The target is a DUF4258 domain-containing protein from Actinomycetes.

Target sequence: MRIRVTRSARKYRIGNGHIIAALVSADAPIIDGDARTYVGVDDRGVALEIVVVPDDRRPGGWAVIHAMPTSYRIRSVGGEHREG

Starting antibody Fv, with its heavy chain (HC) and light chain (LC) each numbered sequentially: VH: EVQLVESGPGLVKPSETLSLTCTVSRFSISDYSLTWIRQPPGKGLEWIGGIRPSGRTSYSSWAKSRVTISVDTSKNQFSLKLSSVTAADTAVYYCARGLDDGPSVPYGFDLWGQGTLVTVSS VL: DIQMTQSPSSLSASVGDRVTITCQSIKSLGFNPVGWYQQKPGKAPKLLIYEADTLQSGVPSRFSGSGSGTDFTLTISSLQPEDFATYYCAGPDLSSSVVTFGQGTKVEIK

Here is the predicted structure of the unmutated complex.
């Protein structure tokens, strides 16, 4: 399937190849309206959370709007950002 | 210099259709997500709806039955039509541009028109 | 449509004060697509912060954003005379494709 990575999906600087690898390895997504949330392990062994929606620029394609290491989800309670 | 300008009648009678145009300069509306936002006098901001480069629209739940947003790429304009107006639709109406190229909903409204007051009065 | 609740509705502060405004969504926004806007009387809103914590170009560094999930915060580290305004948060709901603004927070001179 054709996949476009949007600007919002690059916040955590996950390369396109890693995103694709995680999507290929992922279990069935959680579906919320048009959004699909995948959790998969990329080619480096990093577990990624990836959200895709239908691409409004390319019919039949998908757009990645979020890509983040799953470890980041539970660590931010104290208001701390990732260093850097 | 102003990049988005709202235009249209400042006075609309109850039950009629409010019709506004946003004229855009210095960027192509085909490249950005675009939105309409309103503000009743003395009240907060209320998102109405938006349109993506693909032509896909989205609307707030109250707007779905009464609002149409459309584009005219040859004039670099996009428009708002709000049918069956009442006094509750009196507000300053803004057009704005979304910052990101995302497909679901524009966010980061980084350019705004100056707004135009539309009064609904019998 | 999701609800975005700002606190406080208004506050009074002096020049130099640290000001904190919160915004809470009823539903987790996941990837934190929250924006913060400043509006002065008679003017259009101005974007300050996007994606919860990213400073818009040209916005002074005394403005900062933080938060994730349902709870988001705008901080002004040292309030300046030009910062007396009304502040709004806004965020999208991915499932409905609808954006919601918070009700606003008016920051006034003490």
């Amino acid at each position: 399937m054709r996949i476009r990575v949007t600007r919002s999906a690059r916040k955590y600087r996950i390369g396109n190849g890693h995103i694709i690898a995680a999507l290929v390895s992922a279990d069935a997504p959680i579906i919320d309206g048009d959004a699909r949330t995948y959790v998969g392990v990329d080619d480096r062994g990093v577990a990624l959370e990836i959200v895709v929606v239908p691409d409004d620029r390319r019919p039949g394609g998908w757009a990645v709007i979020h890509a983040m290491p799953t470890s980041y989800r539970i660590r931010s309670v104290g208001g701390e950002h990732r260093e850097g | 210099e102003v990049q988005l300008v709202e235009s249209g009648p400042g006075l609309v009678k109850p039950s009629e259709t409010l019709s506004l145009t946003c004229t855009v300069s210095r960027f192509s509306i085909s490249d950005y997500s675009l939105t309409w936002i309103r503000q009743p006098p003395g009240k907060g901001l209320e998102w109405i709806g938006g349109i993506r480069p693909s032509g896909r629209t989205s609307y707030s739940s109250w707007a779905k039955s009464r609002v149409t947003i459309s584009v005219d790429t040859s004039k670099n304009q996009f428009s708002l039509k709000l049918s069956s107006v009442t006094a509750a639709d009196t507000a300053v109406y803004y057009c704005a541009r979304g910052l990101d190229d995302g497909p679901s909903v524009p966010y980061g409204f980084d350019l705004w028109g100056q707004g135009t007051l539309v009064t609904v009065s019998s | 449509d999701i609800q975005m609740t700002q606190s406080p509705s208004s506050l009074s502060a002096s020049v130099g004060d640290r000001v904190t405004i919160t915004c809470q969504s009823i539903k987790s926004l996941g990837f934190n697509p929250v924006g913060w806007y400043q509006q002065k009387p008679g003017k259009a809103p101005k974007l300050l912060i996007y994606e919860a914590d990213t400073l818009q170009s040209g916005v002074p560094s005394r403005f900062s954003g933080s938060g994730s999930g349902t709870d988001f915060t705008l901080t002004i580290s040292s309030l300046q005379p030009e910062d007396f305004a009304t502040y709004y948060c806004a965020g999208p709901d991915l499932s409905s494709s609808v954006v919601t603004f918070g009700q606003g927070t008016k920051v006034e001179i003490k």

Every structure and binding effect here is a prediction model's guess, presumably a sensible one, and none has been measured.

## Mutant 1: HC P103S and LC F31L

With HC P103S and LC F31L, predicted affinity is about unchanged. In CDR-H3, HC Pro103 rests against target Val53, Asp56, Ala63 and Ile65, whereas serine only grazes Val53 and Ile65. In CDR-L1, leucine keeps the phenylalanine's contacts with target Ile65 and His66 and adds Val51. The antibody shifts and gains hydrogen bonds to target Asp56, which may offset the lost packing. The starting design stays.

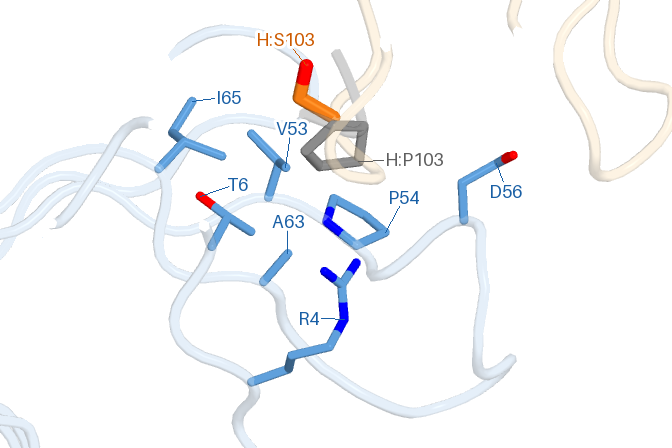
HC P103S, with the old side chain gray, the new one orange, and target residues including Val53, Asp56, Ala63 and Ile65 blue. These views use one predicted model apiece and draw its polar contacts as dashes; the text follows the consensus of the predictions, so the two can differ.

## Mutant 2: HC D101W and LC G30W

Swapping in tryptophans through HC D101W and LC G30W gives a poorer predicted binder. HC Asp101 forms a salt bridge with target Arg4, and LC Gly30 just brushes target Arg73. The mutant cannot be placed reliably on the target, and it is dropped. Either the lost charge pair or the added bulk could be responsible.

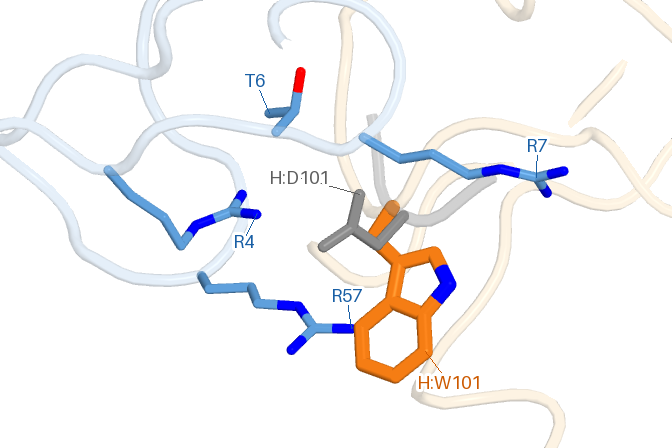
HC D101W beside target Arg4, Thr6, Arg7 and Arg57.

## Mutant 3: HC D31T and HC S54D

Computed binding goes down with HC D31T and HC S54D, so neither is kept. HC Asp31 in CDR-H1 makes glancing contact with target Arg57, while HC Ser54 in CDR-H2 lies against target Asp56. The mutant's binding geometry is uncertain, but the pair plausibly moves a negative charge from a welcoming neighbor to a repelling one.

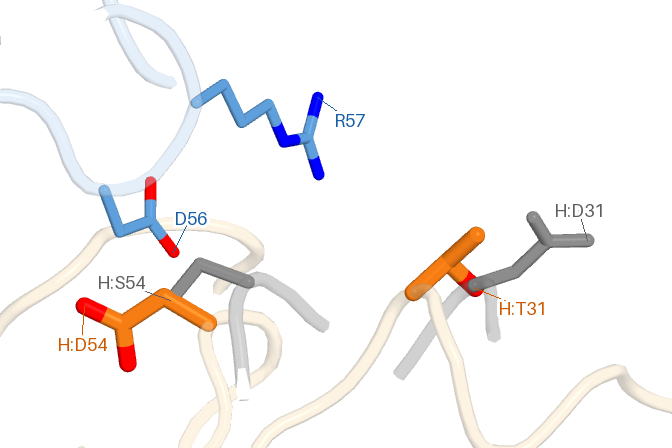
HC S54D and HC D31T with target Asp56 and Arg57.

## Mutant 4: HC Y107S and LC G30Q

When HC Y107S is paired with LC G30Q, predicted affinity decreases. HC Tyr107 in CDR-H3 leans on target Ser8, and a serine offers much less surface for that job. Glutamine, meanwhile, adds a long polar side chain to CDR-L1. Without a dependable model of the complex, the cause stays open, and the starting design remains the best design so far.

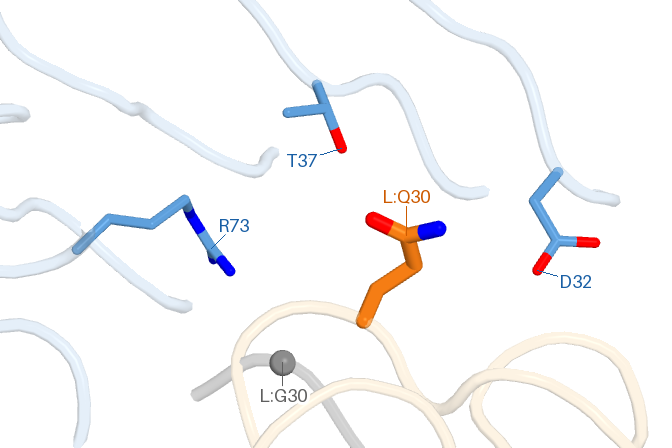
LC G30Q near target Asp32, Thr37 and Arg73.

## Mutant 5: LC K27R and LC G30D

The CDR-L1 swaps LC K27R and LC G30D make a poorer predicted binder and are set aside. LC Lys27 pairs with target Asp32, and arginine preserves the charge needed for that salt bridge. The new aspartate might be repelled by the same acid, though this is speculation because no convincing bound arrangement emerges.

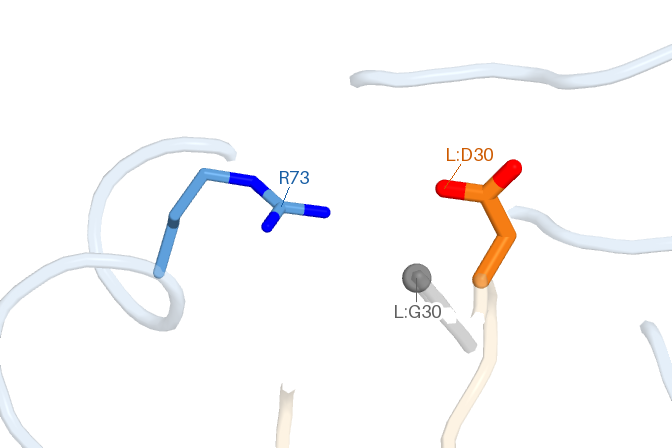
LC G30D laid onto the earlier design's pose, with target Arg73.

## Mutant 6: HC G108A and LC G30R

Predicted affinity increases with HC G108A and LC G30R, making this the best design so far. LC Arg30 reaches lightly toward target Asp32 and Thr37, where a positive charge should be welcome. HC position 108 has no lasting target contact before or after, although alanine may stiffen CDR-H3. The antibody shifts, and HC Pro103, LC Phe31 and LC Leu94 lose their packing against target Ile65, so the contacts alone do not explain the gain.

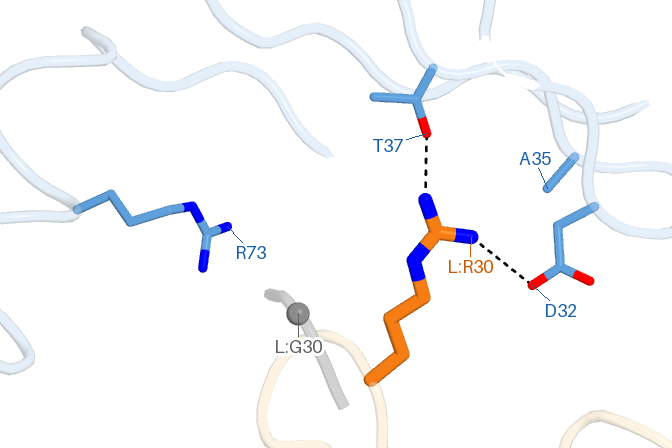
LC G30R among target Asp32, Ala35, Thr37 and Arg73.

## Mutant 7: HC D100E and LC F31N

After HC D100E and LC F31N, computed binding goes down. In the best design so far, HC Asp100 hydrogen-bonds to the backbone of target Arg7 and Ser8 and to the Ser8 side chain, while LC Phe31 covers target Val51 and His66. Glutamate lengthens the acid, and asparagine trades a hydrophobic ring for a polar amide. The mutant has no trustworthy placement and is discarded.

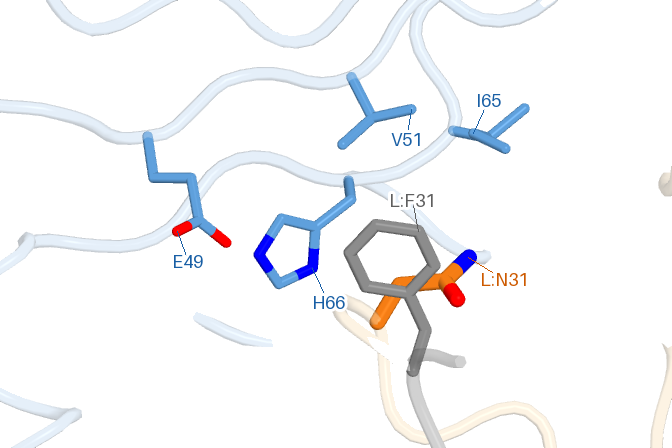
LC F31N facing target Glu49, Val51, Ile65 and His66.

## Mutant 8: HC D100E and LC F31I

Combining HC D100E with LC F31I yields a better predicted binder, and both swaps carry forward. LC Ile31 nestles against target Val51, Ile65 and His66, while HC Glu100 gives up the aspartate's hold on target Ser8 and only skims Arg7 and Arg57. As the antibody moves, HC Arg56 gains a salt bridge to target Asp34.

This mutant differs from the previous one only at LC position 31, so isoleucine accounts for the gap between them. The likely reason is that this largely hydrophobic patch prefers a nonpolar partner.

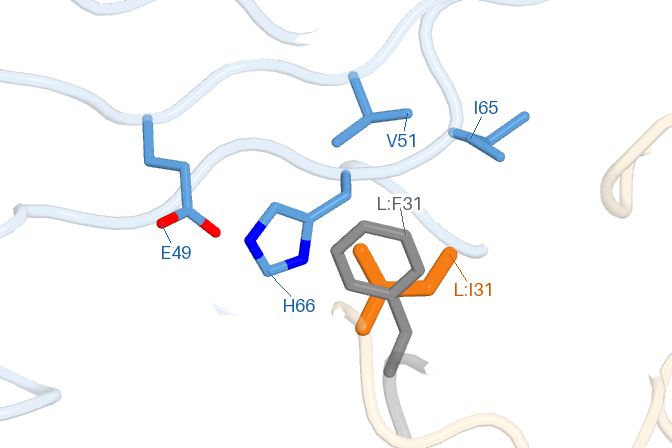
LC F31I facing target Glu49, Val51, Ile65 and His66.

## Mutant 9: HC V105E and LC P92Y

Computed binding goes up with HC V105E and LC P92Y, and both join the best design so far. HC Val105 has no consistent partner, but glutamate forms a salt bridge with target Arg7. In the shifted complex, HC Asp101 also engages target Arg7 and Arg57. LC position 92, in CDR-L3, makes no stable target contact either way. The new charge pair is the visible explanation, though tyrosine could help indirectly by reshaping its loop.

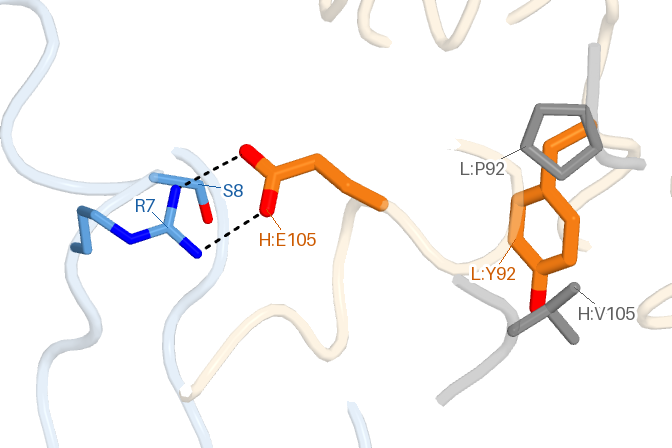
HC V105E and LC P92Y with target Arg7 and Ser8, the old binder laid onto the new pose.

## Mutant 10: HC R56G and LC R30I

With HC R56G and LC R30I, predicted affinity decreases, so both arginines stay. Glycine erases the CDR-H2 salt bridge to target Asp34. LC Arg30 sits against target Thr37, whereas isoleucine makes only faint contact with Thr37, Val51 and Arg73. Stripping positive charge from around the target's acidic Asp32 and Asp34 is a plausible cause.

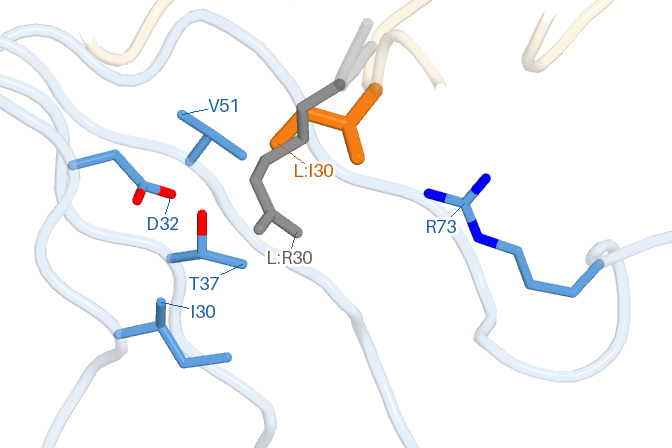
LC R30I with target Ile30, Asp32, Thr37, Val51 and Arg73.

## Mutant 11: HC R56T and LC S95N

HC R56T and LC S95N leave computed binding roughly level and are not adopted. Threonine also loses the bridge to target Asp34, but this time HC Arg52 takes it over. LC Asn95 keeps the serine's contact with target Asp32 and adds a hydrogen bond to the backbone of target Gly33. HC Arg56 therefore looks replaceable when other contacts compensate.

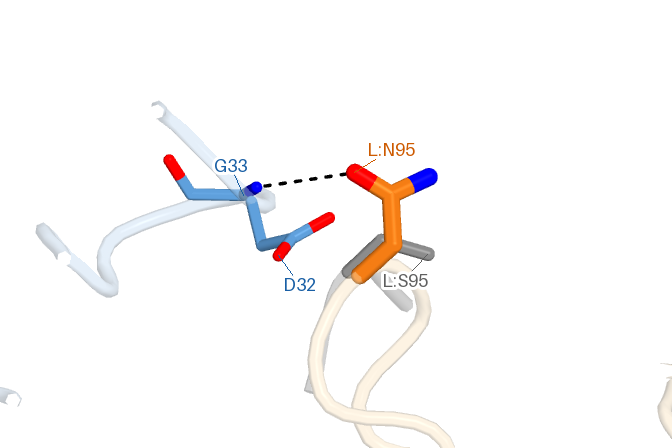
LC S95N next to target Asp32 and Gly33.

## Mutant 12: HC R52N and HC S54P

The CDR-H2 pair HC R52N and HC S54P gives a comparable predicted binder. Asparagine loses the arginine's packing and salt bridge with target Asp56. Proline still rests on that aspartate but cannot supply the serine's hydrogen bond. New contacts from HC Asp101, including a salt bridge to target Arg57, may balance these losses. The best design so far is unchanged.

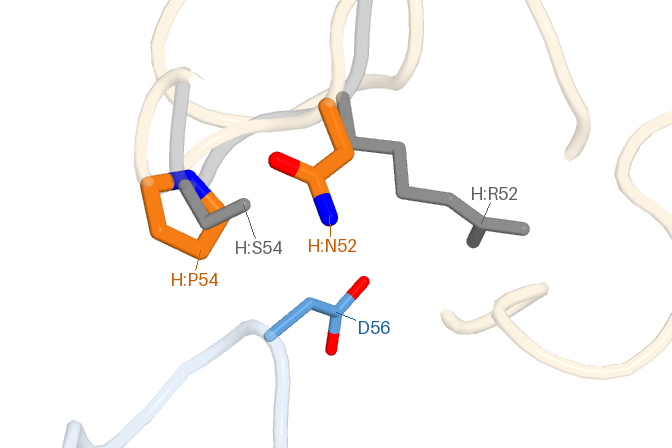
HC S54P and HC R52N around target Asp56.

## Mutant 13: HC L99G and HC A108G

Predicted affinity decreases with HC L99G and HC A108G, and the pair is dropped. HC Leu99 presses against target Arg7, which glycine cannot do, while HC position 108 still has no regular partner. The antibody shifts, exchanging some CDR-H3 hydrogen bonds around target Arg7 for others. Besides removing packing, the glycines may leave the loop too flexible.

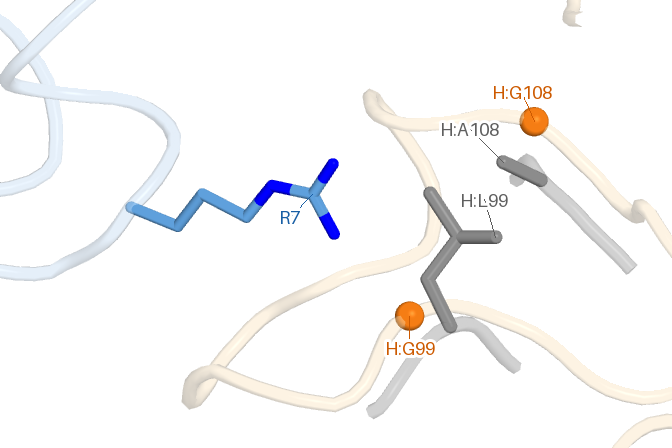
HC L99G and HC A108G with target Arg7.

## Mutant 14: HC L99G and HC P103D

Pairing HC L99G with HC P103D produces a poorer predicted binder, which is not kept. HC Asp103 trades the proline's contacts with target Thr6 and Ile65 for a salt bridge to Arg7. The leucine's packing disappears, as does the bridge from HC Asp101 to target Arg4. Both mutants lacking HC Leu99 lose ground, suggesting that it matters, although neither tests it alone.

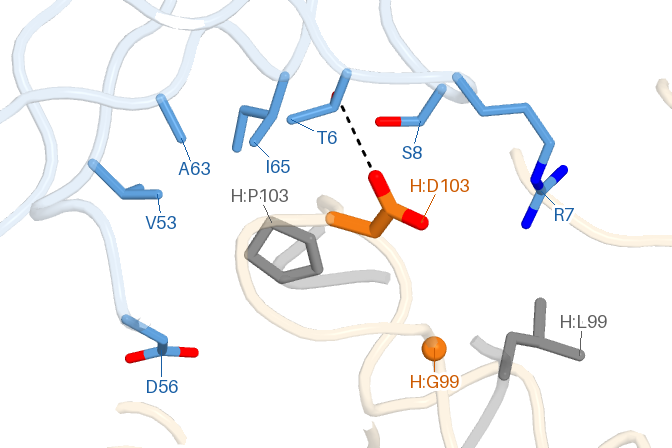
HC P103D and HC L99G with target residues including Thr6, Arg7, Asp56 and Ile65.

## Mutant 15: LC D53S and LC L94K

With LC D53S and LC L94K, computed binding goes down sharply, and both are rejected. LC Asp53 in CDR-L2 forms a salt bridge with target Lys11, and LC Leu94 in CDR-L3 lies against target Ala35. One swap removes a complementary charge, and the other puts a charge at a nonpolar contact. Either could hurt, but the mutant's position on the target is too uncertain to say.

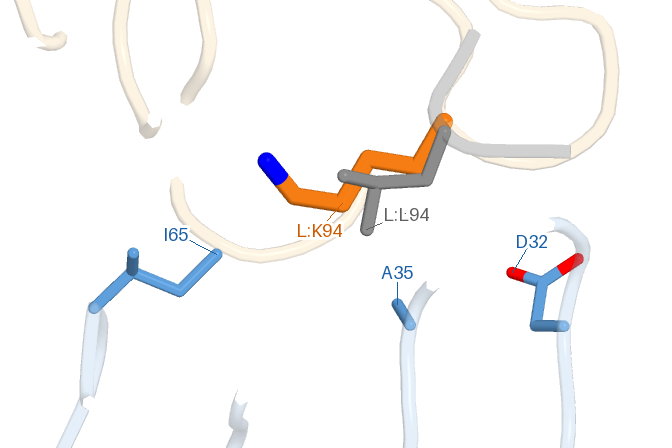
LC L94K near target Asp32, Ala35 and Ile65.

## Mutant 16: HC P103N and HC E105W

HC P103N and HC E105W together make a better predicted binder, now the best design so far. Where proline touches target Thr6 and Ile65, HC Asn103 fits against target Val53, Asp56 and Ala63. It also hydrogen-bonds to target Arg4 and the backbone of Pro54 and Asp56, a setting that suits an amide able to both donate and accept.

HC Trp105 replaces the salt bridge to target Arg7 with packing across Arg7 and Ser8, and HC Ser104 gains a hydrogen bond to target Thr6. The credit cannot be divided between the swaps.

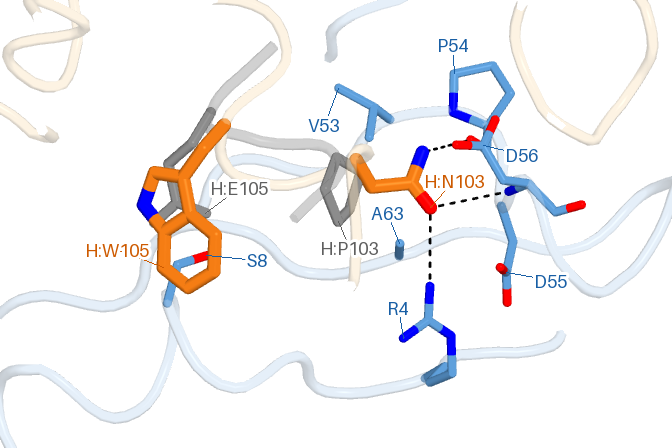
HC P103N and HC E105W with target residues including Arg4, Ser8, Val53, Pro54 and Asp56.

## Mutant 17: HC D101W and LC R30E

Predicted affinity decreases steeply with HC D101W and LC R30E, so neither is retained. HC Asp101 bridges to target Arg4 and touches Thr6, while tryptophan finds no lasting contact. LC Arg30 by now forms a salt bridge with target Asp32, and glutamate puts a like charge there instead. The bridge from LC Glu51 to target Lys11 also disappears. Disrupted charge pairing probably explains much of the fall.

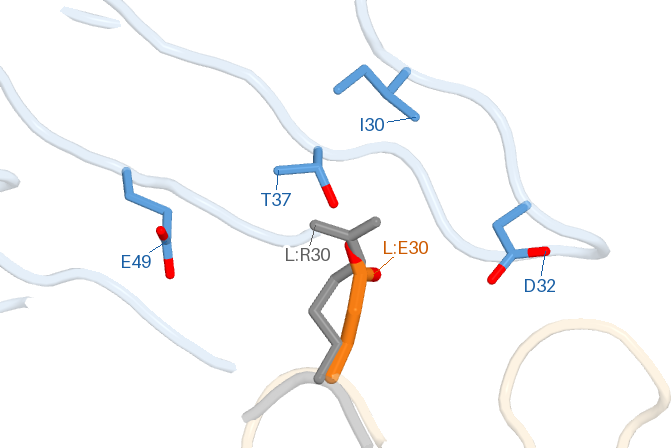
LC R30E with target Ile30, Asp32, Thr37 and Glu49.

## What this target wants

The overall best design is mutant 16, a far better predicted binder than the start, with a confidently modelled interface. Relative to the start, it carries HC D100E, P103N, V105W and G108A, plus LC G30R, F31I and P92Y.

Final sequence: VH: EVQLVESGPGLVKPSETLSLTCTVSRFSISDYSLTWIRQPPGKGLEWIGGIRPSGRTSYSSWAKSRVTISVDTSKNQFSLKLSSVTAADTAVYYCARGLEDGNSWPYAFDLWGQGTLVTVSS VL: DIQMTQSPSSLSASVGDRVTITCQSIKSLRINPVGWYQQKPGKAPKLLIYEADTLQSGVPSRFSGSGSGTDFTLTISSLQPEDFATYYCAGYDLSSSVVTFGQGTKVEIK

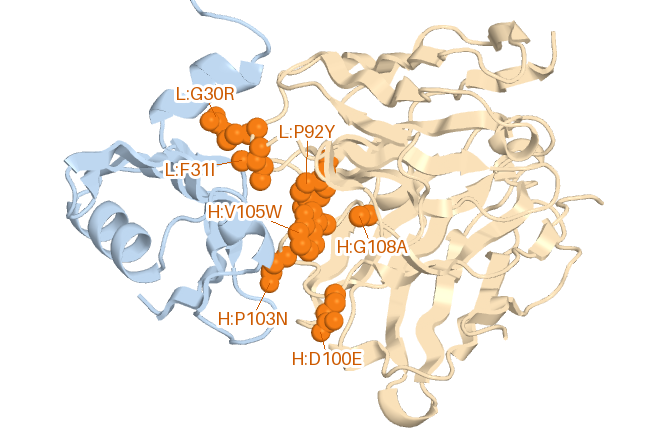
The whole final complex, with the target pale blue, the binder pale orange and side chains that differ from the start as orange spheres.

The predictions favor matching the target's charges. Acidic HC Asp101 meets target Arg4, and LC Glu51 and LC Asp53 meet target Lys11. LC Arg30, HC Arg56 and HC Arg52 meet target Asp32, Asp34 and Asp56 respectively, although either HC arginine appears dispensable when other contacts compensate.

For close packing, they favor a hydrophobic side chain such as isoleucine at LC position 31, against target Ile65 and His66. In CDR-H3, the preferred combination is a small amide at HC position 103 and a broad aromatic ring at HC position 105, with HC Ser104 hydrogen-bonding to the target between them.

They argue against asparagine at LC position 31 and, less cleanly because the swaps come in pairs, against acids at LC position 30 or HC position 54, tryptophan at HC position 101, and glycine at HC position 99. They also favor leaving LC Asp53 acidic and LC Leu94 nonpolar.